The target is a bacterial YdhG-like domain-containing protein, with the sequence: MPALDPRIDTYIANSAAFAQPILLHLRAVVHQACPDVAETIKWSKPFFLYQGMLCHMAAFKAHCIFGFWKGEELLAPADNKAGEAMGHFGRLTAVADLPAVDVLESYIWQAMALNAQK

The starting design is a 74-residue minibinder, with the sequence: QYSPFFAENAYFFFLLIKVLKKKGREKDLERLKKAMKSEEAYKVLEELLEKYPEELEEMAPIISDEEFEEWLAQ

Predicted starting complex, target first:
């Protein structure tokens, strides 16, 4: 049973209609990749914790972001040129803007490994 | 101009800038502004966020997403 923080439920419910499915998808993928993940609200934004800060998500007026705390270490800069990035995956306006779930899980697993070794 | 880490965490840089300006911490503010354009961004952000924990949690609910978006558009 995933460890859910009801403050993130509230955050998602108060976000813009376009953002809600994006945030729900991100939350589900993070728990699928990292079953031991803890949730919190920090600085008024959803954070995911696994042996330290793992990743975070946010919704704004016209886009969402999903970011890794140690993103510079796990994503190659050369492949990141295309983004006009507000976060590592650019400006998110639909679930389809994200890479496939298995790719997202791979990034999450890399970030988990970095936290475990540091 | 700005590091990839800044792009992913711009909101938290904005929040920290607001706190540092309000508290008159000019040395930390200059250090943060320099780090935003370098590969040291993660280290400096994490360090300064740990230095002002109460101030940050007090400021976060006060600032609006619109205020952040206006700052980012500059």

The site spans target strands bearing Lys45, Phe47 and His56, loops bearing the aromatic Trp43, Phe60, Trp69 and His88, and a helical stretch around Glu72. All structures and binding outcomes here come from computation, not measurement. Each trial is compared with the reference, the best design so far, which is initially the starting design.

Q: Does Y11E leave the binder's predicted affinity intact?

A: Yes, predicted affinity is about the same, and the reference stays. Tyr11, in the binder's first helix, rests against the target's Lys45 and Phe60. Glutamate keeps the Phe60 contact and hydrogen-bonds to target His56, while binder Asp65 loses its salt bridge to Lys45. The gains and losses may cancel.

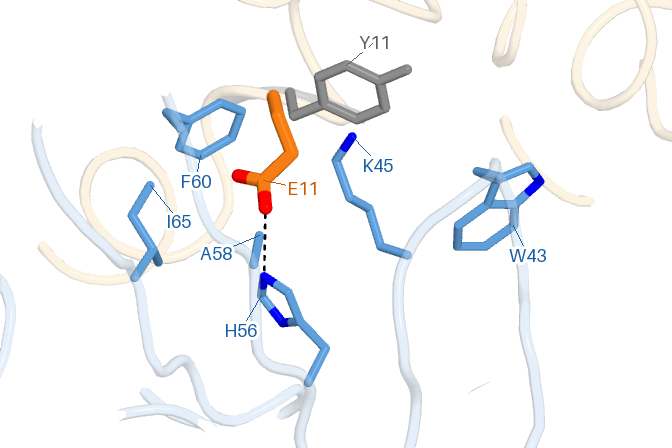
Y11E, with the old side chain in gray, the new one in orange, and target residues including Lys45, His56 and Phe60 in blue. Each close-up shows one of several predicted models, with close polar atoms joined by dashes; only those that persist from model to model count as bonds in the text.

Q: Tell me whether the E46R variant is predicted to gain or lose affinity for the target.

A: It gains predicted affinity and becomes the reference. Glu46, in the binder's third helix, only grazes target Trp69. Arginine lies against that residue and hydrogen-bonds to its backbone. The benefit probably comes from a longer side chain that can donate hydrogen bonds, which a charged glutamate cannot.

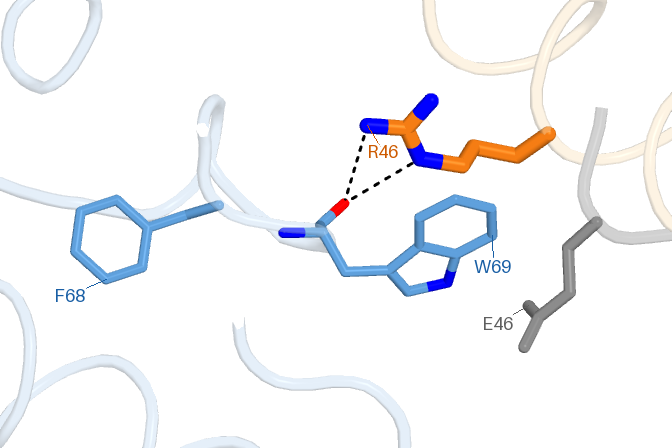
E46R beside the target's Phe68 and Trp69.

Q: Does the E57W variant lose predicted affinity?

A: Yes, predicted affinity falls sharply, and the change is dropped. Glu57, in the binder's fourth helix, sits against target Trp43 and hydrogen-bonds to its backbone. Tryptophan loses that bond and hardly meets Trp43, so its large ring seems to offer little in return. Binder Arg46 also loses its bond to the target's Trp69 backbone.

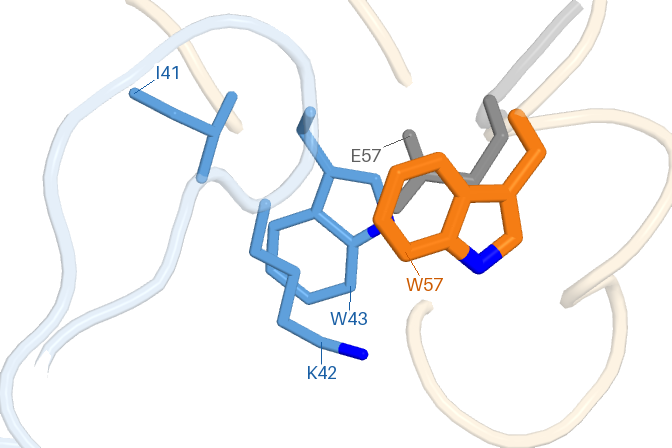
E57W near the target's Ile41, Lys42 and Trp43.

Q: Does F12V leave the computed affinity intact?

A: No, computed affinity drops, so Phe12 stays. From the binder's first helix, its ring fits among the target's Trp43, Phe47 and His56. Valine reaches only Trp43, which suggests that a short, branched side chain underfills this aromatic cluster.

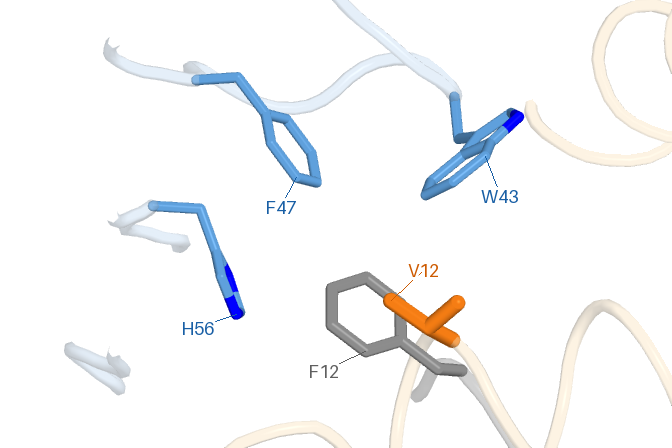
F12V with the target's Trp43, Phe47 and His56.

Q: Is the E57L variant expected to gain or lose affinity?

A: It is expected to lose affinity and is set aside. Leucine is close to glutamate in size, but its side chain cannot hydrogen-bond to the backbone of target Trp43, and it only brushes that residue. Bulk alone is therefore unlikely to explain the sensitivity of binder position 57.

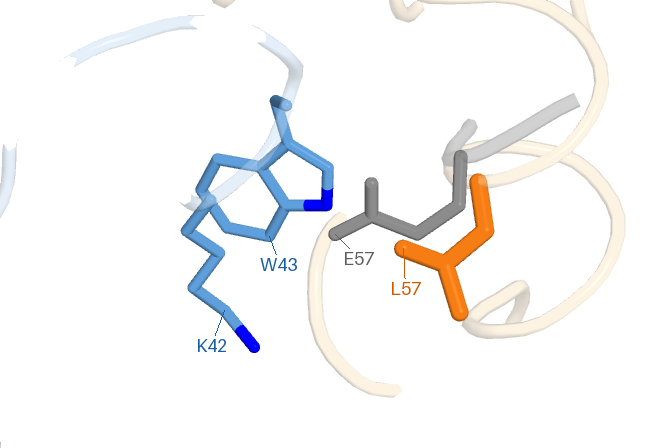
E57L beside the target's Lys42 and Trp43.

Q: Does the E57V variant lose affinity in the model?

A: Yes, modelled affinity drops, and the binder keeps Glu57. Valine gives up glutamate's hold on target Trp43 and finds no lasting contact of its own. Small, medium and large hydrophobic residues all fare worse here, pointing to a preference for polarity or negative charge.

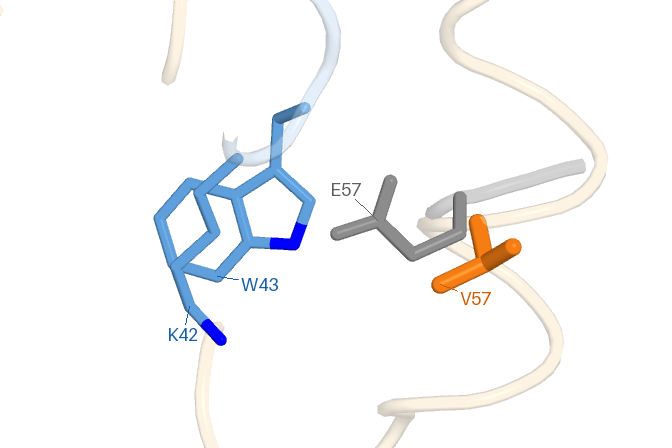
E57V beside the target's Lys42 and Trp43.

Q: Do F12L, E50D and L56F together leave predicted affinity intact?

A: No, predicted affinity drops, and none is kept. Binder Leu12 touches the target's Trp43 and Phe47 but misses His56. In the third helix, Asp50 loses the faint contact that Glu50 makes with target Trp69. In the fourth, Phe56 meets Trp43 as leucine does. Losing the ring at position 12 is a plausible cause, though this trial cannot separate the changes.

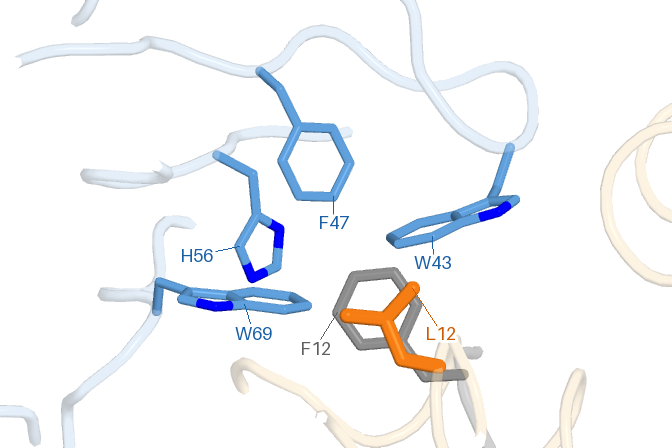
F12L with the target's Trp43, Phe47, His56 and Trp69.

Q: Tell me whether the D65F variant gains or loses computed affinity.

A: It loses a great deal of computed affinity and is discarded. Asp65, in the binder's fifth helix, forms a salt bridge with target Lys45 and touches Phe60. Phenylalanine contacts the target's Phe60 and Lys61 but cannot pair with a charge, and binder Glu69 loses its hold on Lys61. Since Y11E loses the same bridge without a net cost, the wider disturbance probably matters too.

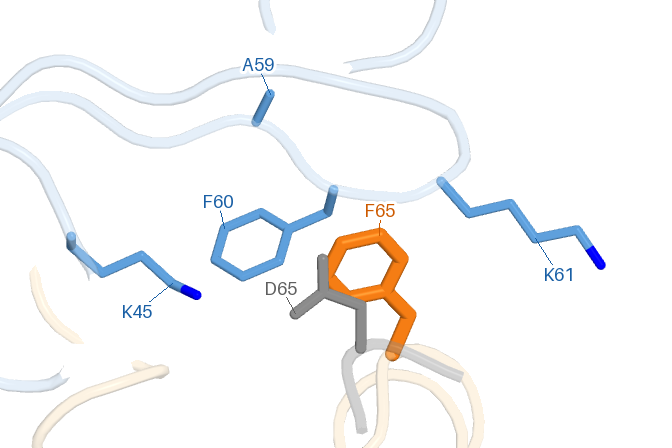
D65F among the target's Lys45, Ala59, Phe60 and Lys61.

Q: Does the variant with A7Y, E8S and F68L lose predicted affinity?

A: Yes, predicted affinity falls, and the reference stands. In the binder's opening loop, Tyr7 trades alanine's contact with target Gly90 for a glancing one with Arg91. Ser8 loses glutamate's hydrogen bond to target His88 and its contact with Gly67. Leu68, in the fifth helix, still meets target Phe60, but neighbouring Asp65 and Glu69 lose their polar links to the target. No single change can be blamed.

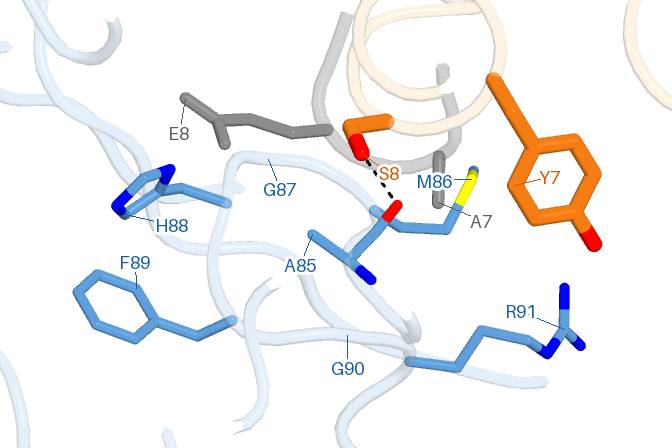
E8S and A7Y along the target stretch that includes His88, Gly90 and Arg91.

Q: Does E57F leave the modelled affinity intact?

A: No, modelled affinity drops steeply, and Glu57 remains in the binder. Phenylalanine scarcely reaches target Trp43 and cannot reproduce glutamate's bond to its backbone. Both aromatic replacements fare worse than leucine or valine, so bulk may add to the cost of removing the carboxylate.

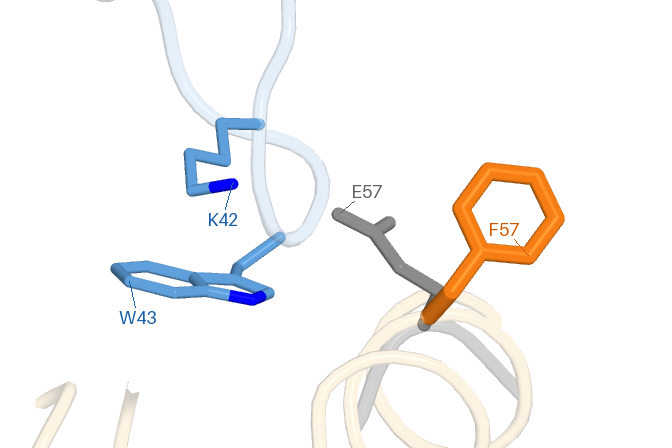
E57F beside the target's Lys42 and Trp43.

Q: Is the A7S variant predicted to gain or lose affinity?

A: Neither; predicted affinity is essentially unchanged, and Ala7 stays. This binder loop residue rests on target Gly90, whereas serine lightly brushes Ile65, His88 and Gly90. The added hydroxyl finds no hydrogen-bond partner on the target, which may be why it brings no advantage.

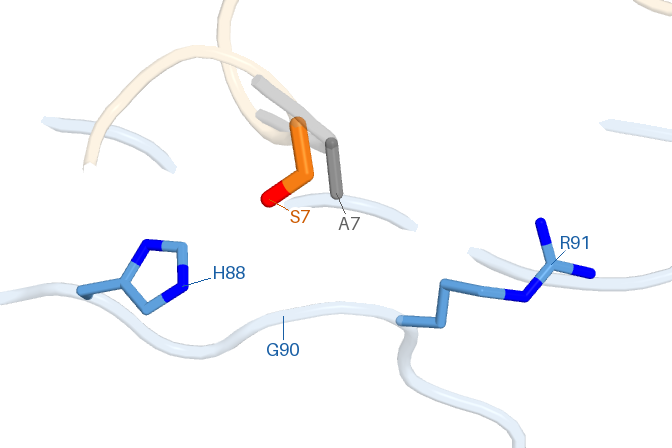
A7S near the target's His88, Gly90 and Arg91.

Q: Does the Y11P variant lose computed affinity?

A: No, it gains computed affinity, and Y11P joins E46R in the reference. Proline keeps tyrosine's contact with target Phe60 and exchanges Lys45 for the nonpolar Ile65, while binder Phe12 picks up Lys45. Binder Glu8 loses its hydrogen bond to target His88 but bonds to His56 and the backbone of Phe89. Proline is often tolerated at the start of a helix, and its rigidity may help position the preceding loop.

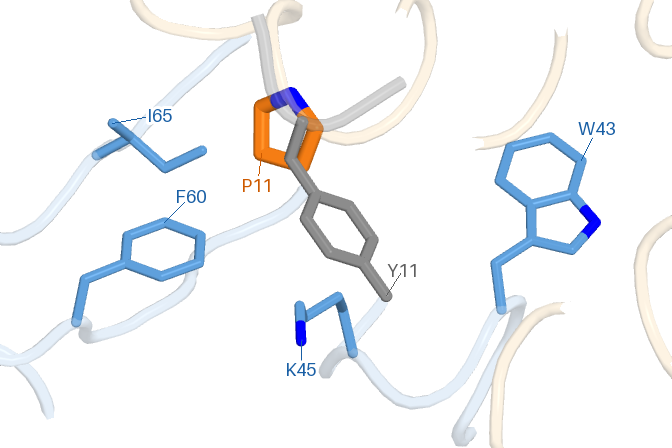
Y11P with the target's Trp43, Lys45, Phe60 and Ile65.

Q: Do F5Y, Y42L and L56A together leave predicted affinity where it is?

A: No, predicted affinity actually increases, and all three enter the reference. In the binder's opening loop, Tyr5 keeps phenylalanine's contacts with the target's Gly71, Glu72 and His88, and adds hydrogen bonds to the backbones of Gly71 and Met86. The smaller Leu42, in the third helix, still meets Gly71 and Glu72, and Ala56 still meets target Trp43. Binder Asn9 gains a bond to target His56, while binder Glu57 leaves Trp43 and in this design pairs with target Lys42. The new hydroxyl is an appealing explanation, but its effect is not isolated.

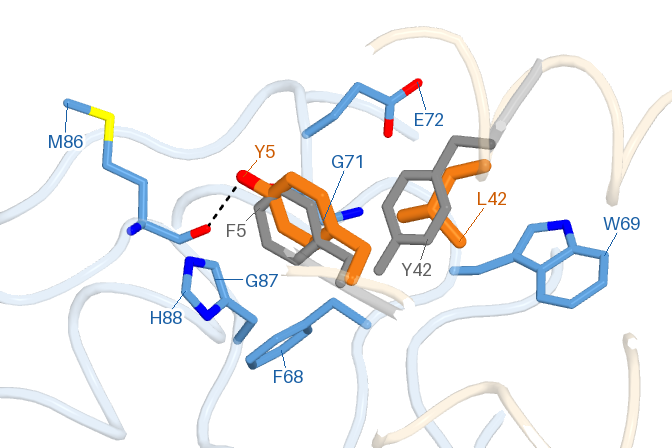
F5Y and Y42L near the target's Gly71, Glu72, Met86 and His88.

Q: Tell me whether the F12H variant gains or loses modelled affinity.

A: Neither; modelled affinity is about the same, and the reference keeps Phe12. Histidine loses the contact with target Lys45 but still reaches Trp43, Phe47 and His56. Set beside the valine result, this suggests that a flat ring matters more here than strong hydrophobicity.

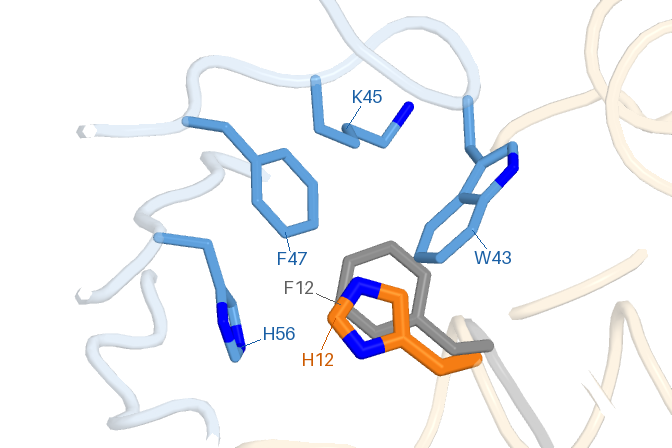
F12H among the target's Trp43, Lys45, Phe47 and His56.

Q: Does the variant with P4N, Y5F and L49W lose predicted affinity?

A: Yes, the predicted loss is large, and none is carried forward. In the reference, binder Pro4 touches target His88, Tyr5 bonds to the target backbone, and Leu49, in the third helix, lies against the target's Trp43 and Trp69. The variant cannot be placed reliably, so its contacts offer no explanation. A looser loop, the missing hydroxyl or crowding by the new tryptophan could each contribute.

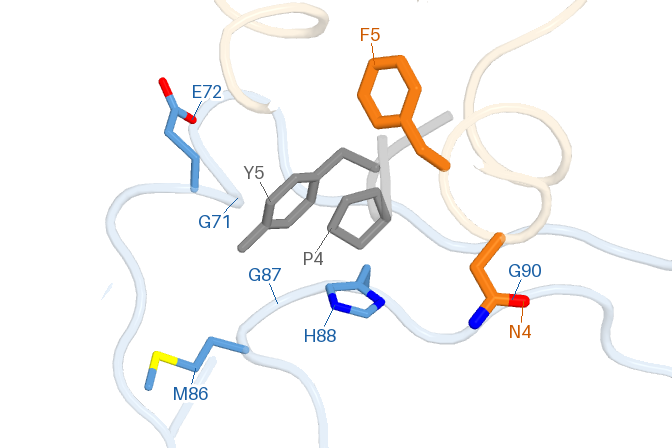
Y5F and P4N, with the variant laid onto the reference's pose, near the target's Gly71, Met86 and His88.

Q: Does E8S on its own leave computed affinity intact?

A: Yes, computed affinity is roughly preserved, and the reference retains Glu8. Serine loses glutamate's contacts with the target's Phe66 and Gly67 and its bond to the Phe89 backbone. It still touches His88 and Phe89 and keeps the backbone hydrogen bond to target His56. The charge at binder position 8 thus appears dispensable in this setting.

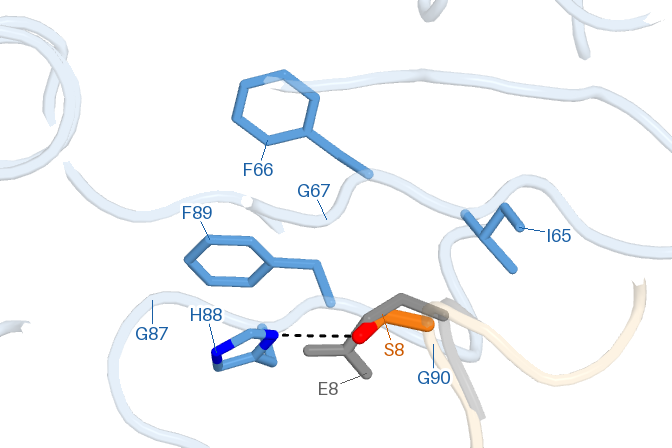
E8S near the target's Phe66, Gly67, His88 and Phe89.

Q: Is the E8Y variant expected to gain or lose affinity?

A: It is expected to lose affinity and is not kept. Tyrosine only skims the target around His56 and Gly67, and it loses the backbone hydrogen bond that both glutamate and serine maintain. Nearby binder residues Pro4 and Tyr5 also lose contacts, suggesting that the bulky ring unseats the loop.

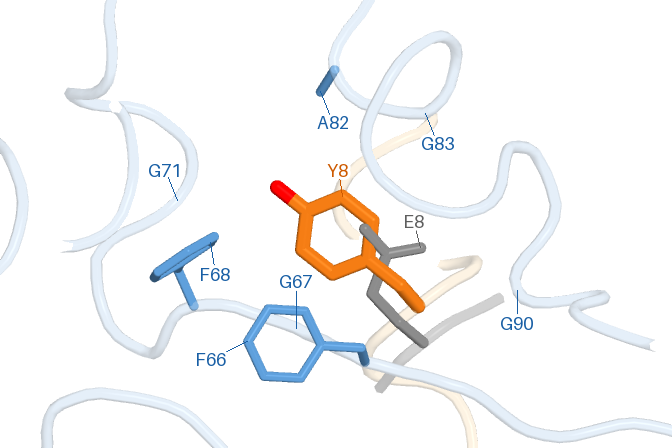
E8Y near the target's Phe66, Gly67, Phe68 and Gly90.

Q: Does the A60K variant lose predicted affinity?

A: Yes, predicted affinity falls heavily, and Ala60 stays. Its methyl group, on the binder's fourth helix, sits against target Trp43. With lysine there is no trustworthy model of the complex, so the cause is uncertain, but a long, charged side chain may not fit so close to the tryptophan.

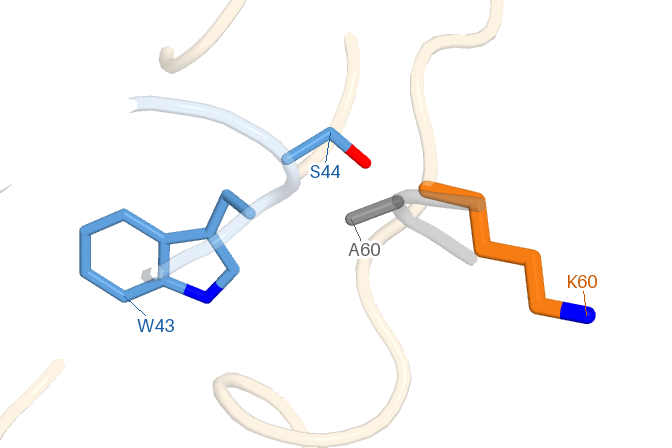
A60K beside the target's Trp43 and Ser44.

The best design overall carries F5Y, Y11P, Y42L, E46R and L56A. Its interface is modelled with confidence, and it is predicted to bind far better than the starting design. Its sequence is: QYSPYFAENAPFFFLLIKVLKKKGREKDLERLKKAMKSEEALKVLRELLEKYPEEAEEMAPIISDEEFEEWLAQ

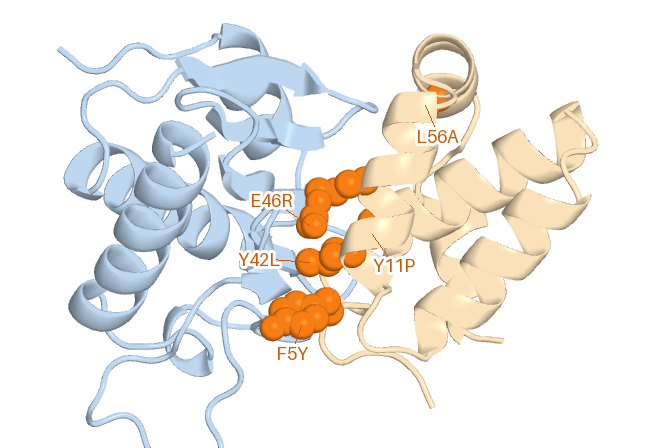
The final complex, with the target in pale blue, the binder in pale orange and the side chains that differ from the start as orange spheres.

The predictions favor a binder that covers the target's aromatic residues and hydrogen-bonds to the backbone around them. Binder position 12 suits a ring, phenylalanine or histidine, against the target's Trp43, Phe47 and His56. Binder Leu15, Leu49, Ala56 and Ala60 give Trp43 further nonpolar cover. Proline is favored at position 11, against target Phe60 and Ile65, and arginine at 46, where it bonds to the target's Trp69 backbone and, in the final design, pairs with Glu72. Tyrosine at 5 reaches the target backbone at Gly71 and Met86, though its predicted benefit is seen only together with Leu42 and Ala56.

The predictions also favor keeping binder Glu57 and Asp65 acidic, opposite the target's Lys42 and Lys45, while position 7 accepts alanine or serine and position 8 glutamate or serine. They argue against hydrophobic residues at 57, phenylalanine at 65, a short aliphatic side chain at 12, a bulky ring at 8 and lysine at 60.